Tuning a helical minibinder against a DUF2513 protein

The target is a DUF2513 domain-containing protein from Bacillaceae.

Target sequence: MKRDMELIRKILLHLEEKQDVNNWDSVVIEKYDPKVISYHIKLLYQAGLIEAKPLNTKDSYGMWLAKGLTWDGHDFIDAIKNDNIWAKIKGGIKSKGLELGQVSFAVLKEYAKMELKNILGIDG

Starting binder sequence: NEDEKILRIWVKYVKYWTQVMRDGGDEEKLRRLERVHTKFVRKVQQGASEEELEALEREMESIV

Computed backbone of the complex, before any changes:
Amino acid sequence: MKRDMELIRKILLHLEEKQDVNNWDSVVIEKYDPKVISYHIKLLYQAGLIEAKPLNTKDSYGMWLAKGLTWDGHDFIDAIKNDNIWAKIKGGIKSKGLELGQVSFAVLKEYAKMELKNILGIDG
Amino acid sequence: NEDEKILRIWVKYVKYWTQVMRDGGDEEKLRRLERVHTKFVRKVQQGASEEELEALEREMESIV
């Protein structure tokens, strides 16, 4: 299953808007396959961007619950939730002959931080 | 246990979501499935009775 970076962005925005920060929720994104969403919850947990856990049963196929964003998760979504920044990131990756899913989370985090610094006029 | 109850509704949700998408992706039905699924998961964590959980399962089944 390939990484869907648009879904990742939607999941992070969903968790930022979450009202009950103490509950473990099944994340639902309209028109996305629940199994695909759950797989991306696992990926976001592994990347350190969200607080999440798998169901404690052998029959769960990557069924993951999410609680909220980590500190790093907040920093990441704040950098990419602006549509202009997100478009620049996607355009920059495509201009190098790459697809968004071919770039690691670590590289995307640094790219997003760089684009935010550029917009703010900060050296680096 | 909570995980088993959550898995129970999740399996049904995946099944019905897939069926609705196969049948043309009716947005109202998808939204209703999502709402019932989300409510069930919250109710499990709040300690809702099996009777209340079964009522939510019937509500989900009625959408499809």
């Amino acid at each position: 299953m390939k990484r869907d970076m648009e879904l990742i962005r939607k999941i992070l925005l969903h968790l930022e808007e979450k009202q009950d920060v103490n509950n473990w929720d099944s994340v639902v994104i309209e028109k996305y396959d629940p199994k695909v969403i759950s797989y991306h919850i696992k990926l976001l947990y592994q990347a350190g961007l969200i607080e999440a856990k798998p169901l404690n049963t052998k029959d769960s196929y990557g069924m993951w619950l999410a609680k909220g964003l980590t500190w790093d998760g907040h920093d990441f979504i704040d950098a990419i939730k602006n549509d202009n920044i997100w478009a620049k990131i996607k355009g920059g990756i495509k201009s190098k002959g790459l697809e968004l899913g071919q770039v690691s989370f670590a590289v995307l985090k640094e790219y997003a931080k760089m684009e935010l610094k550029n917009i703010l006029g900060i050296d680096g | 246990n909570e995980d088993e109850k959550i898995l129970r509704i999740w399996v049904k949700y995946v099944k019905y979501w897939t069926q609705v998408m196969r049948d043309g992706g009716d947005e109202e039905k998808l939204r209703r499935l999502e709402r019932v699924h989300t409510k069930f998961v919250r109710k499990v964590q709040q300690g809702a009775s099996e009777e209340e959980l079964e009522a939510l399962e019937r509500e989900m089944e009625s959408i499809v």

Every structure here is computed, and every statement about binding is drawn from those predictions rather than from measurement.

Trial 1. The starting binder is the first reference, meaning the best design so far. In its second helix, R31 forms a salt bridge with target E30, and E34 rests against target V28. What does R31→F/E34→H do?

Result: Predicted affinity decreases sharply, and the binder has no reliable placement on the target. Losing the salt bridge may contribute, but the two mutations cannot be separated.

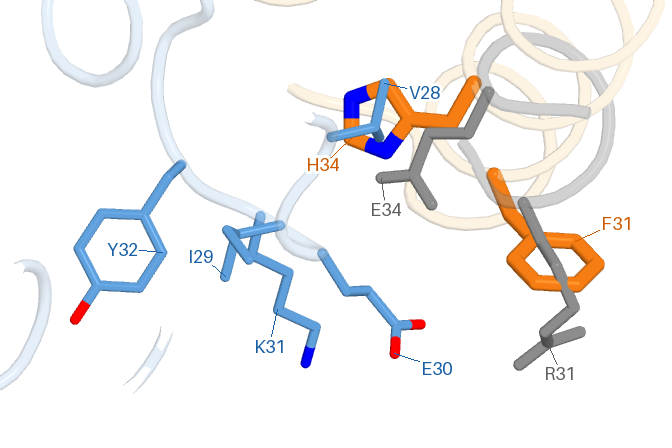
R31→F/E34→H near target V28, E30 and K31, with old side chains in gray, new ones in orange and target residues in blue. Dashes in these pictures mark polar contacts in a single prediction; the text goes by what most predictions agree on, which may be fewer bonds.

Trial 2. In the binder's first helix, W10 touches target P34 and M63, while W17 lies along target K31 through P34. How does W10→M/W17→K fare?

Result: There is a large decrease in predicted affinity, with no dependable pose. The broad tryptophan rings probably supply packing that flexible chains cannot, though either loss could be responsible.

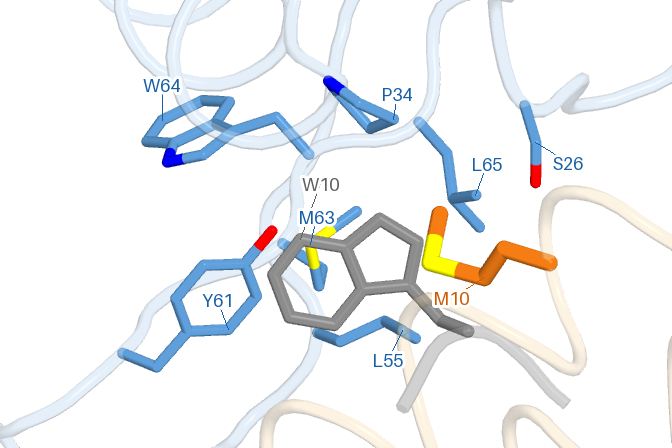
W10→M among target P34, L55, Y61 and M63.

Trial 3. Binder V14, in the first helix, sits against target P34 and K35. What happens with V14→S?

Result: Predicted affinity decreases, and the binding mode becomes uncertain. A small polar serine is likely a poorer partner than valine for the proline ring and the hydrocarbon stem of the lysine.

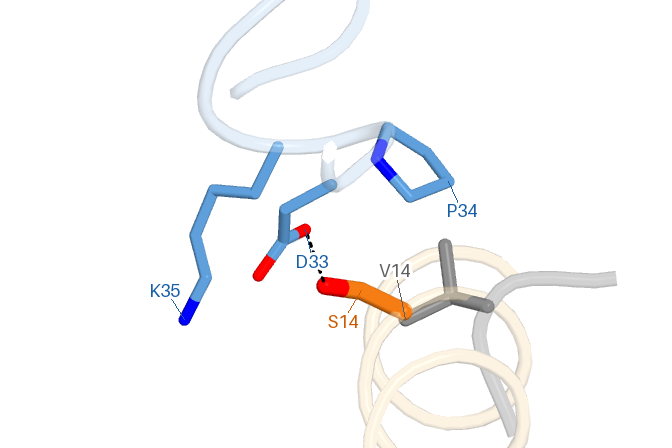
V14→S beside target D33, P34 and K35.

Trial 4. The binder's first helix also meets target P34 through Y13, while binder R31 pairs with target E30. What comes of Y13→D/R31→F?

Result: Predicted affinity decreases steeply, leaving no trustworthy contacts to inspect. Aspartate would put a charge where a ring meets a nonpolar surface, but R31→F, shared with trial 1, is also a suspect.

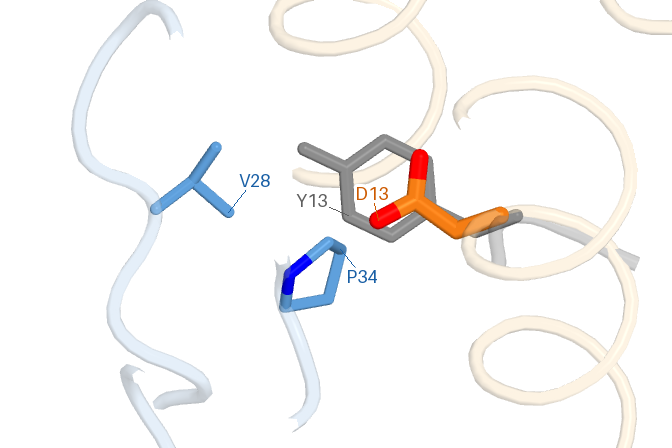
Y13→D with target V28 and P34.

Trial 5. Binder W17 covers target K31 through P34, and binder E34 touches target V28. What is the effect of W17→Y/E34→M?

Result: A large decrease in predicted affinity follows, and the complex is no longer modelled with confidence. A smaller ring at 17 or a poorly fitting methionine at 34 could each be the cause.

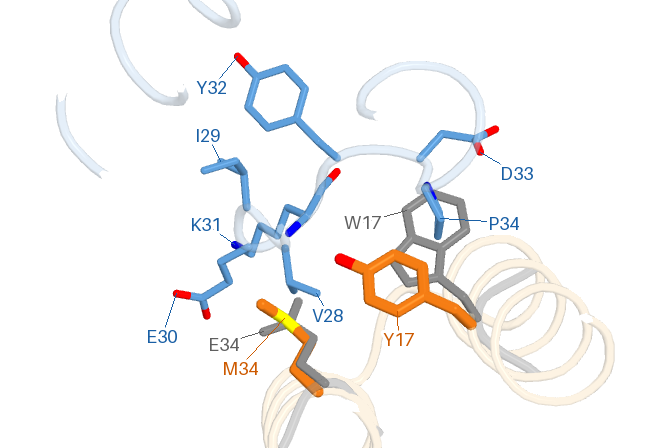
W17→Y/E34→M laid onto the reference pose, along target V28 through P34.

Trial 6. Binder Y13 leans on target P34. What if it takes a larger aromatic side chain, through Y13→W alone?

Result: Predicted affinity decreases sharply, and no convincing pose emerges. Being aromatic is evidently not enough here; tyrosine's size, shape or hydroxyl may be what fits.

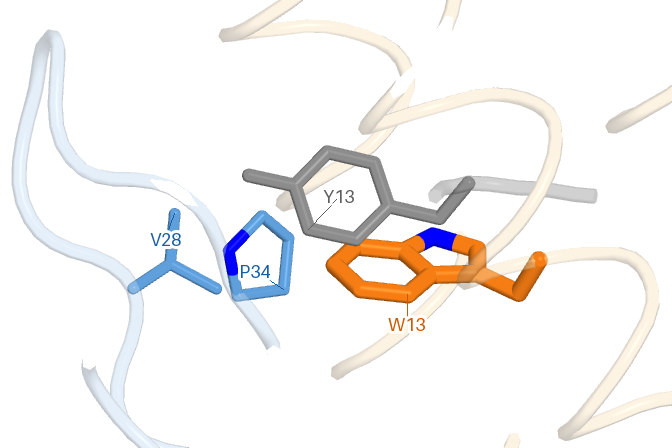
Y13→W next to target V28 and P34.

Trial 7. Binder T18, in the first helix, has no steady partner, while H37, in the second, touches and hydrogen bonds to target S26. What does T18→H/H37→Y bring?

Result: Predicted affinity increases, and this design becomes the reference. H18 reaches target D33 with a hydrogen bond, and Y37 keeps the bond to target S26 while extending over V28. Elsewhere, binder D3 gains a salt bridge to target K53. Both new side chains plausibly help through their longer reach, but their shares are unknown.

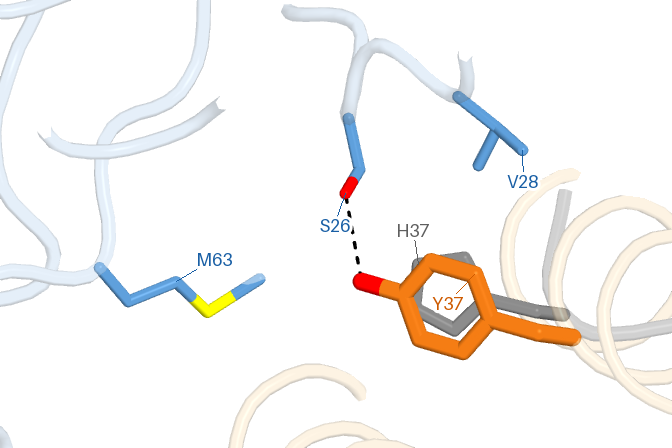
H37→Y near target S26, V28 and M63.

Trial 8. Binder E34 now touches target V28 and the similarly charged E30, and hydrogen bonds to the backbone of target K31. Binder Y13 still meets target P34. How does Y13→K/E34→R compare?

Result: Predicted affinity decreases greatly, with no reliable pose. Arginine might seem a natural partner for target E30, but its bulk or the loss of the tyrosine may outweigh any attraction.

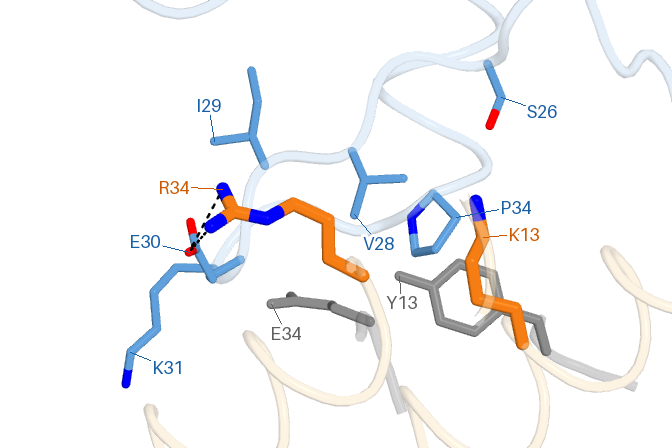
Y13→K/E34→R around target V28, E30, K31 and P34.

Trial 9. What about E34→A alone, removing the binder carboxylate that lies near target E30 and bonds to the backbone of target K31?

Result: Predicted affinity increases, and the mutation joins the reference. A34 only grazes target V28 and E30. In the first helix, binder D3 trades its salt bridge with target K53 for a backbone hydrogen bond to target N56. Relief of charge repulsion or crowding is probably worth more than the glutamate's hydrogen bond.

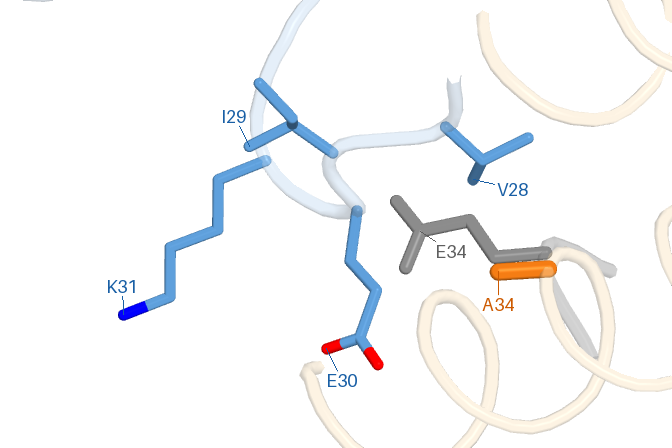
E34→A facing target V28 through K31.

Trial 10. Binder E4, early in the first helix, just brushes target T57, and binder R31 rests on target E30. What changes with E4→K/R31→Y?

Result: Predicted affinity is essentially unchanged, so the reference stays. K4 finds no steady partner and Y31 makes only slight contact with target E30, while binder Q45 gains a hydrogen bond to target N23. Neither original side chain appears essential in this design.

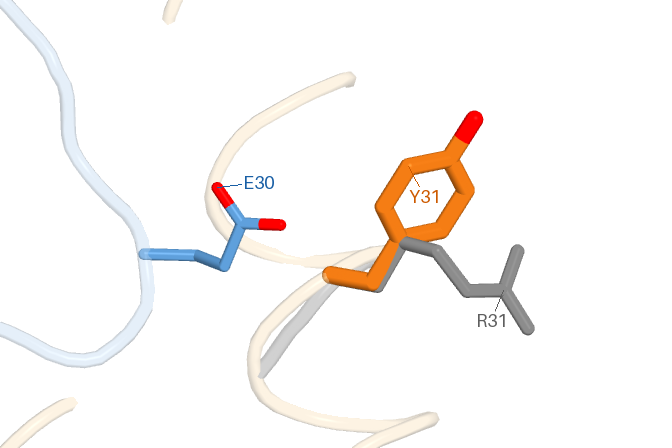
R31→Y beside target E30.

Trial 11. Binder L7, in the first helix, nestles against target loop residues L55, T57, S60 and Y61. Binder Y37 bonds to target S26 and covers V28. Where does L7→K/Y37→V lead?

Result: Predicted affinity holds about level, and the reference is kept. K7 touches target T57 and hydrogen bonds to the backbone of D59, while V37 retains target V28 but loses S26. New contacts may offset the lost ones.

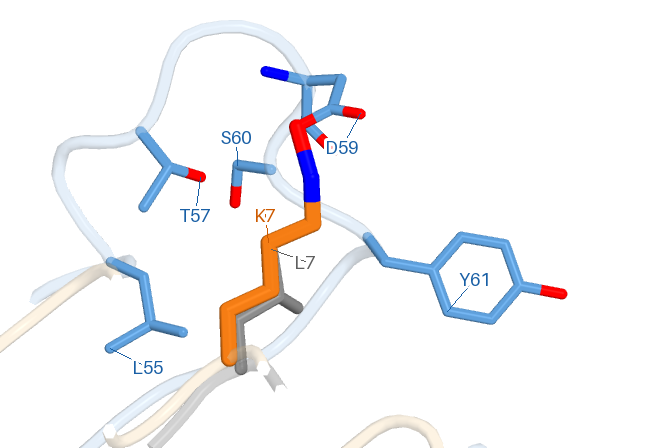
L7→K at the target loop containing L55, T57, D59 and Y61.

Trial 12. Binder H18 hydrogen bonds to target D33, close to target K35. What does H18→E do between these opposite charges?

Result: Predicted affinity decreases. E18 forms a salt bridge with target K35, but the bond to D33 disappears, and binder D3 lets go of target N56. The new ion pair probably fails to repay the cost of putting one carboxylate near another.

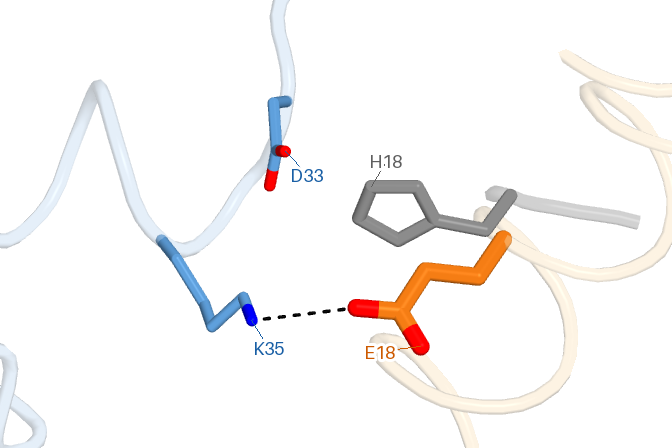
H18→E with target D33 and K35.

Trial 13. Binder E4 skims target T57, and binder L7 contacts target L55, T57, S60 and Y61. How does the design respond to E4→F/L7→T?

Result: There is no clear change in predicted affinity, and neither mutation is kept. F4 settles on target T57, while T7 hydrogen bonds to that residue and touches target D59 and S60. This partly polar loop seems to accept hydrogen bonding in place of some hydrophobic contact.

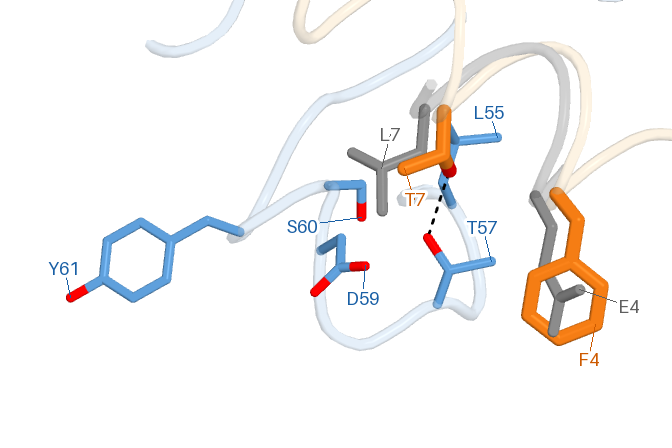
E4→F/L7→T near target T57, D59 and S60.

Trial 14. Binder E4 has only glancing contact with target T57, as binder A34 does with target V28 and E30. What follows from E4→K/A34→W?

Result: Predicted affinity decreases sharply, and the binder cannot be placed with confidence. Because E4→K is tolerated in trial 10, the tryptophan is the likelier cause, perhaps too bulky for the space beside target V28 and E30.

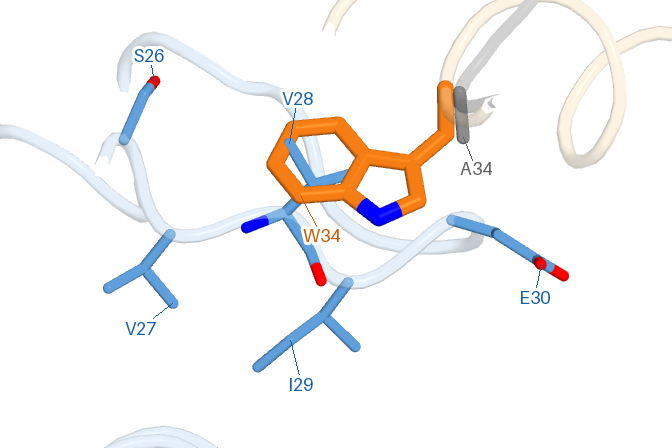
A34→W laid onto the reference pose, by target S26 through E30.

Trial 15. Binder L7 lies against the target loop around L55 and Y61, and binder Y13 against target P34. What is the outcome of L7→Y/Y13→M?

Result: The decrease in predicted affinity is large, with no dependable pose. Position 7 has accepted other side chains, which points toward the loss of Y13, although a bulky ring at 7 could also interfere.

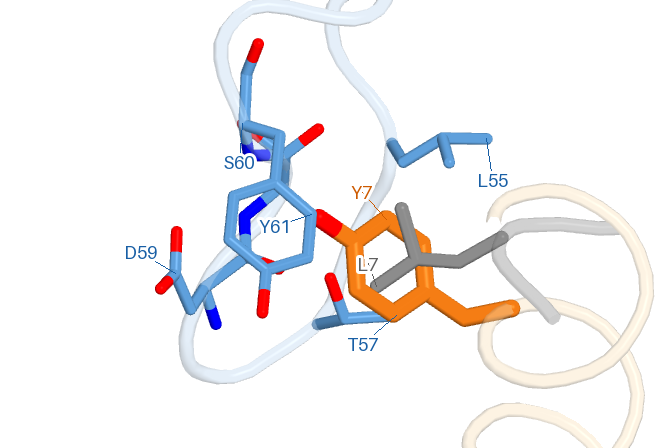
L7→Y laid onto the reference pose, near target L55, T57, S60 and Y61.

Trial 16. Binder E27, in the second helix, forms a salt bridge with target K31, and binder L7 meets target L55, T57, S60 and Y61. What does L7→V/E27→R do?

Result: Predicted affinity stays about the same, as does the choice of reference. V7 keeps target L55 and T57, and R27 touches target K31 despite their like charges. The salt bridge may be worth little, or new packing of binder A34 and T38 against target V28 may compensate.

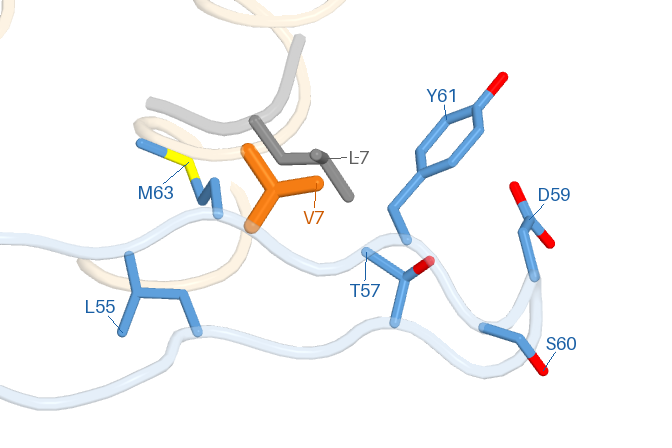
L7→V among target L55, T57, Y61 and M63.

Trial 17. Binder W17 spans target K31 through P34 and hydrogen bonds to the backbone at E30 and Y32, while binder H18 bonds to target D33. How does W17→Y/H18→E turn out?

Result: Predicted affinity decreases. Y17 still covers target Y32 through P34, with its backbone bonds shifted to K31 and D33, and E18 again pairs with target K35. H18→E is unfavorable alone and could explain the decrease, so the tyrosine's effect remains unclear.

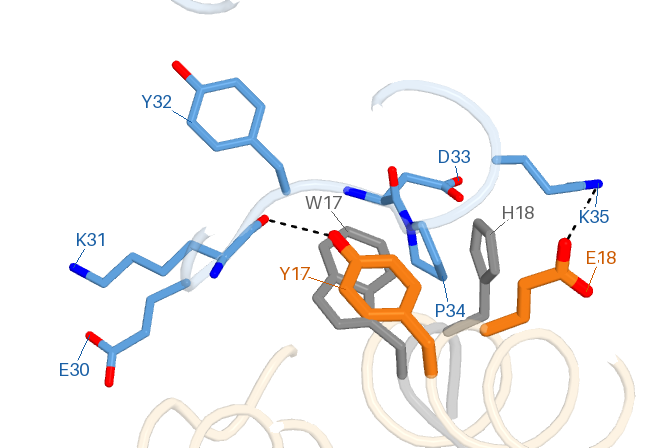
W17→Y/H18→E along target E30 through K35.

Trial 18. Binder V11, in the first helix, touches target Y61, and T38, in the second, scarcely reaches target V28. What happens with V11→L/T38→I?

Result: Predicted affinity increases, making this the reference. L11 keeps the contact with target Y61, I38 packs against target V28, and binder Q45 gains a hydrogen bond to target N23. Slightly larger hydrophobic side chains likely fill the interface better, though neither mutation is tested alone.

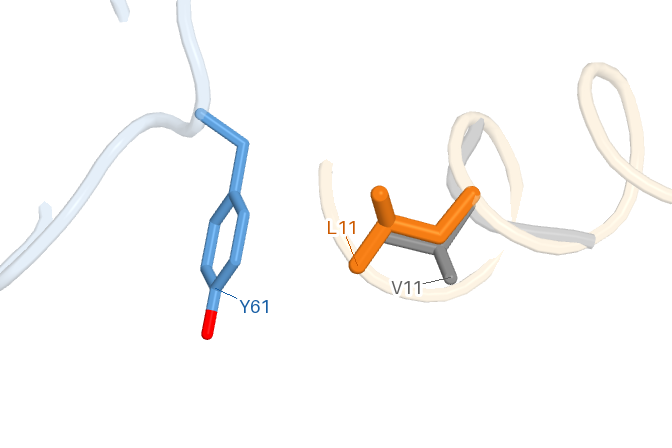
V11→L beside target Y61.

Trial 19. Binder N1, in the loop at the start of the chain, has no steady target contact, while binder Y13 touches target V28 and P34. What does N1→D/Y13→A do?

Result: Predicted affinity decreases steeply, and no reliable pose is found. With N1 making no lasting contact, removal of the tyrosine ring is the more plausible explanation.

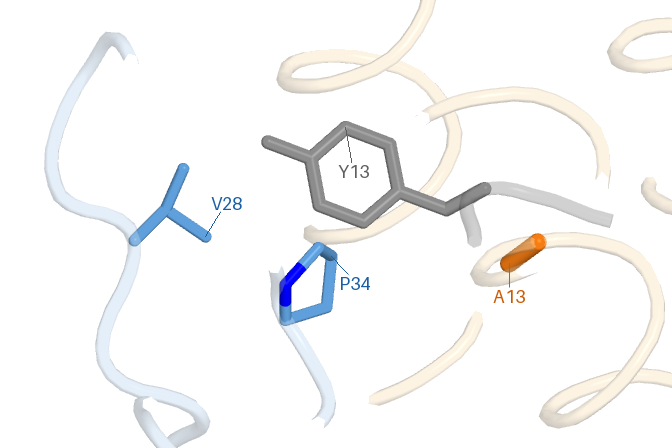
Y13→A with target V28 and P34.

The best design overall is the one from trial 18. It carries V11→L/T18→H/E34→A/H37→Y/T38→I, its interface is modelled with confidence, and its predicted affinity is far above that of the start.

Final binder sequence: NEDEKILRIWLKYVKYWHQVMRDGGDEEKLRRLARVYIKFVRKVQQGASEEELEALEREMESIV

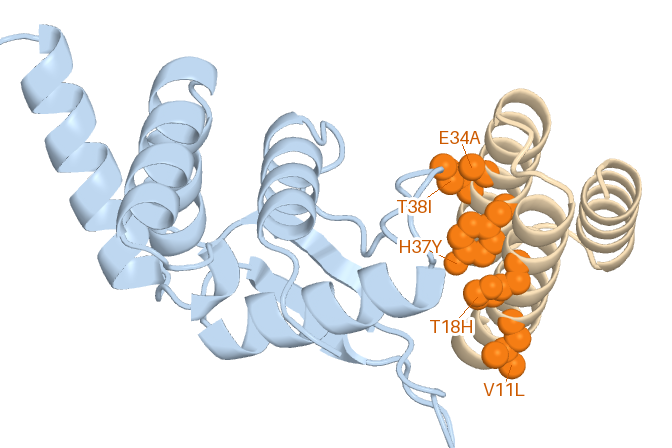
The whole final complex, with the target in pale blue, the binder in pale orange and side chains that differ from the start as orange spheres.

The predictions favor a binder whose first helix surrounds target P34 with aromatic and nonpolar side chains: W10, Y13, V14 and W17. Every trial that replaces Y13 fares far worse, even the lone change to tryptophan, and serine is a poor substitute for V14. The case for the two tryptophans rests on their contacts and on paired mutations. At binder position 18, a histidine that bonds to target D33 is preferred over a glutamate that pairs with target K35.

On the binder's second helix, the predictions favor a small, neutral residue at 34, with Y37 bonding to target S26 and both Y37 and I38 covering target V28. Y37 and I38 each arrive with another mutation, as does binder L11 against target Y61, so their individual worth is inferred. Binder positions 4, 7 and 27 look more forgiving, and 31 accepts tyrosine in the design where it is tried. The things to avoid are disturbing the packing around target P34, placing an acid at binder position 18 or 34 beside the target's own acids, and, probably, adding bulk at 34.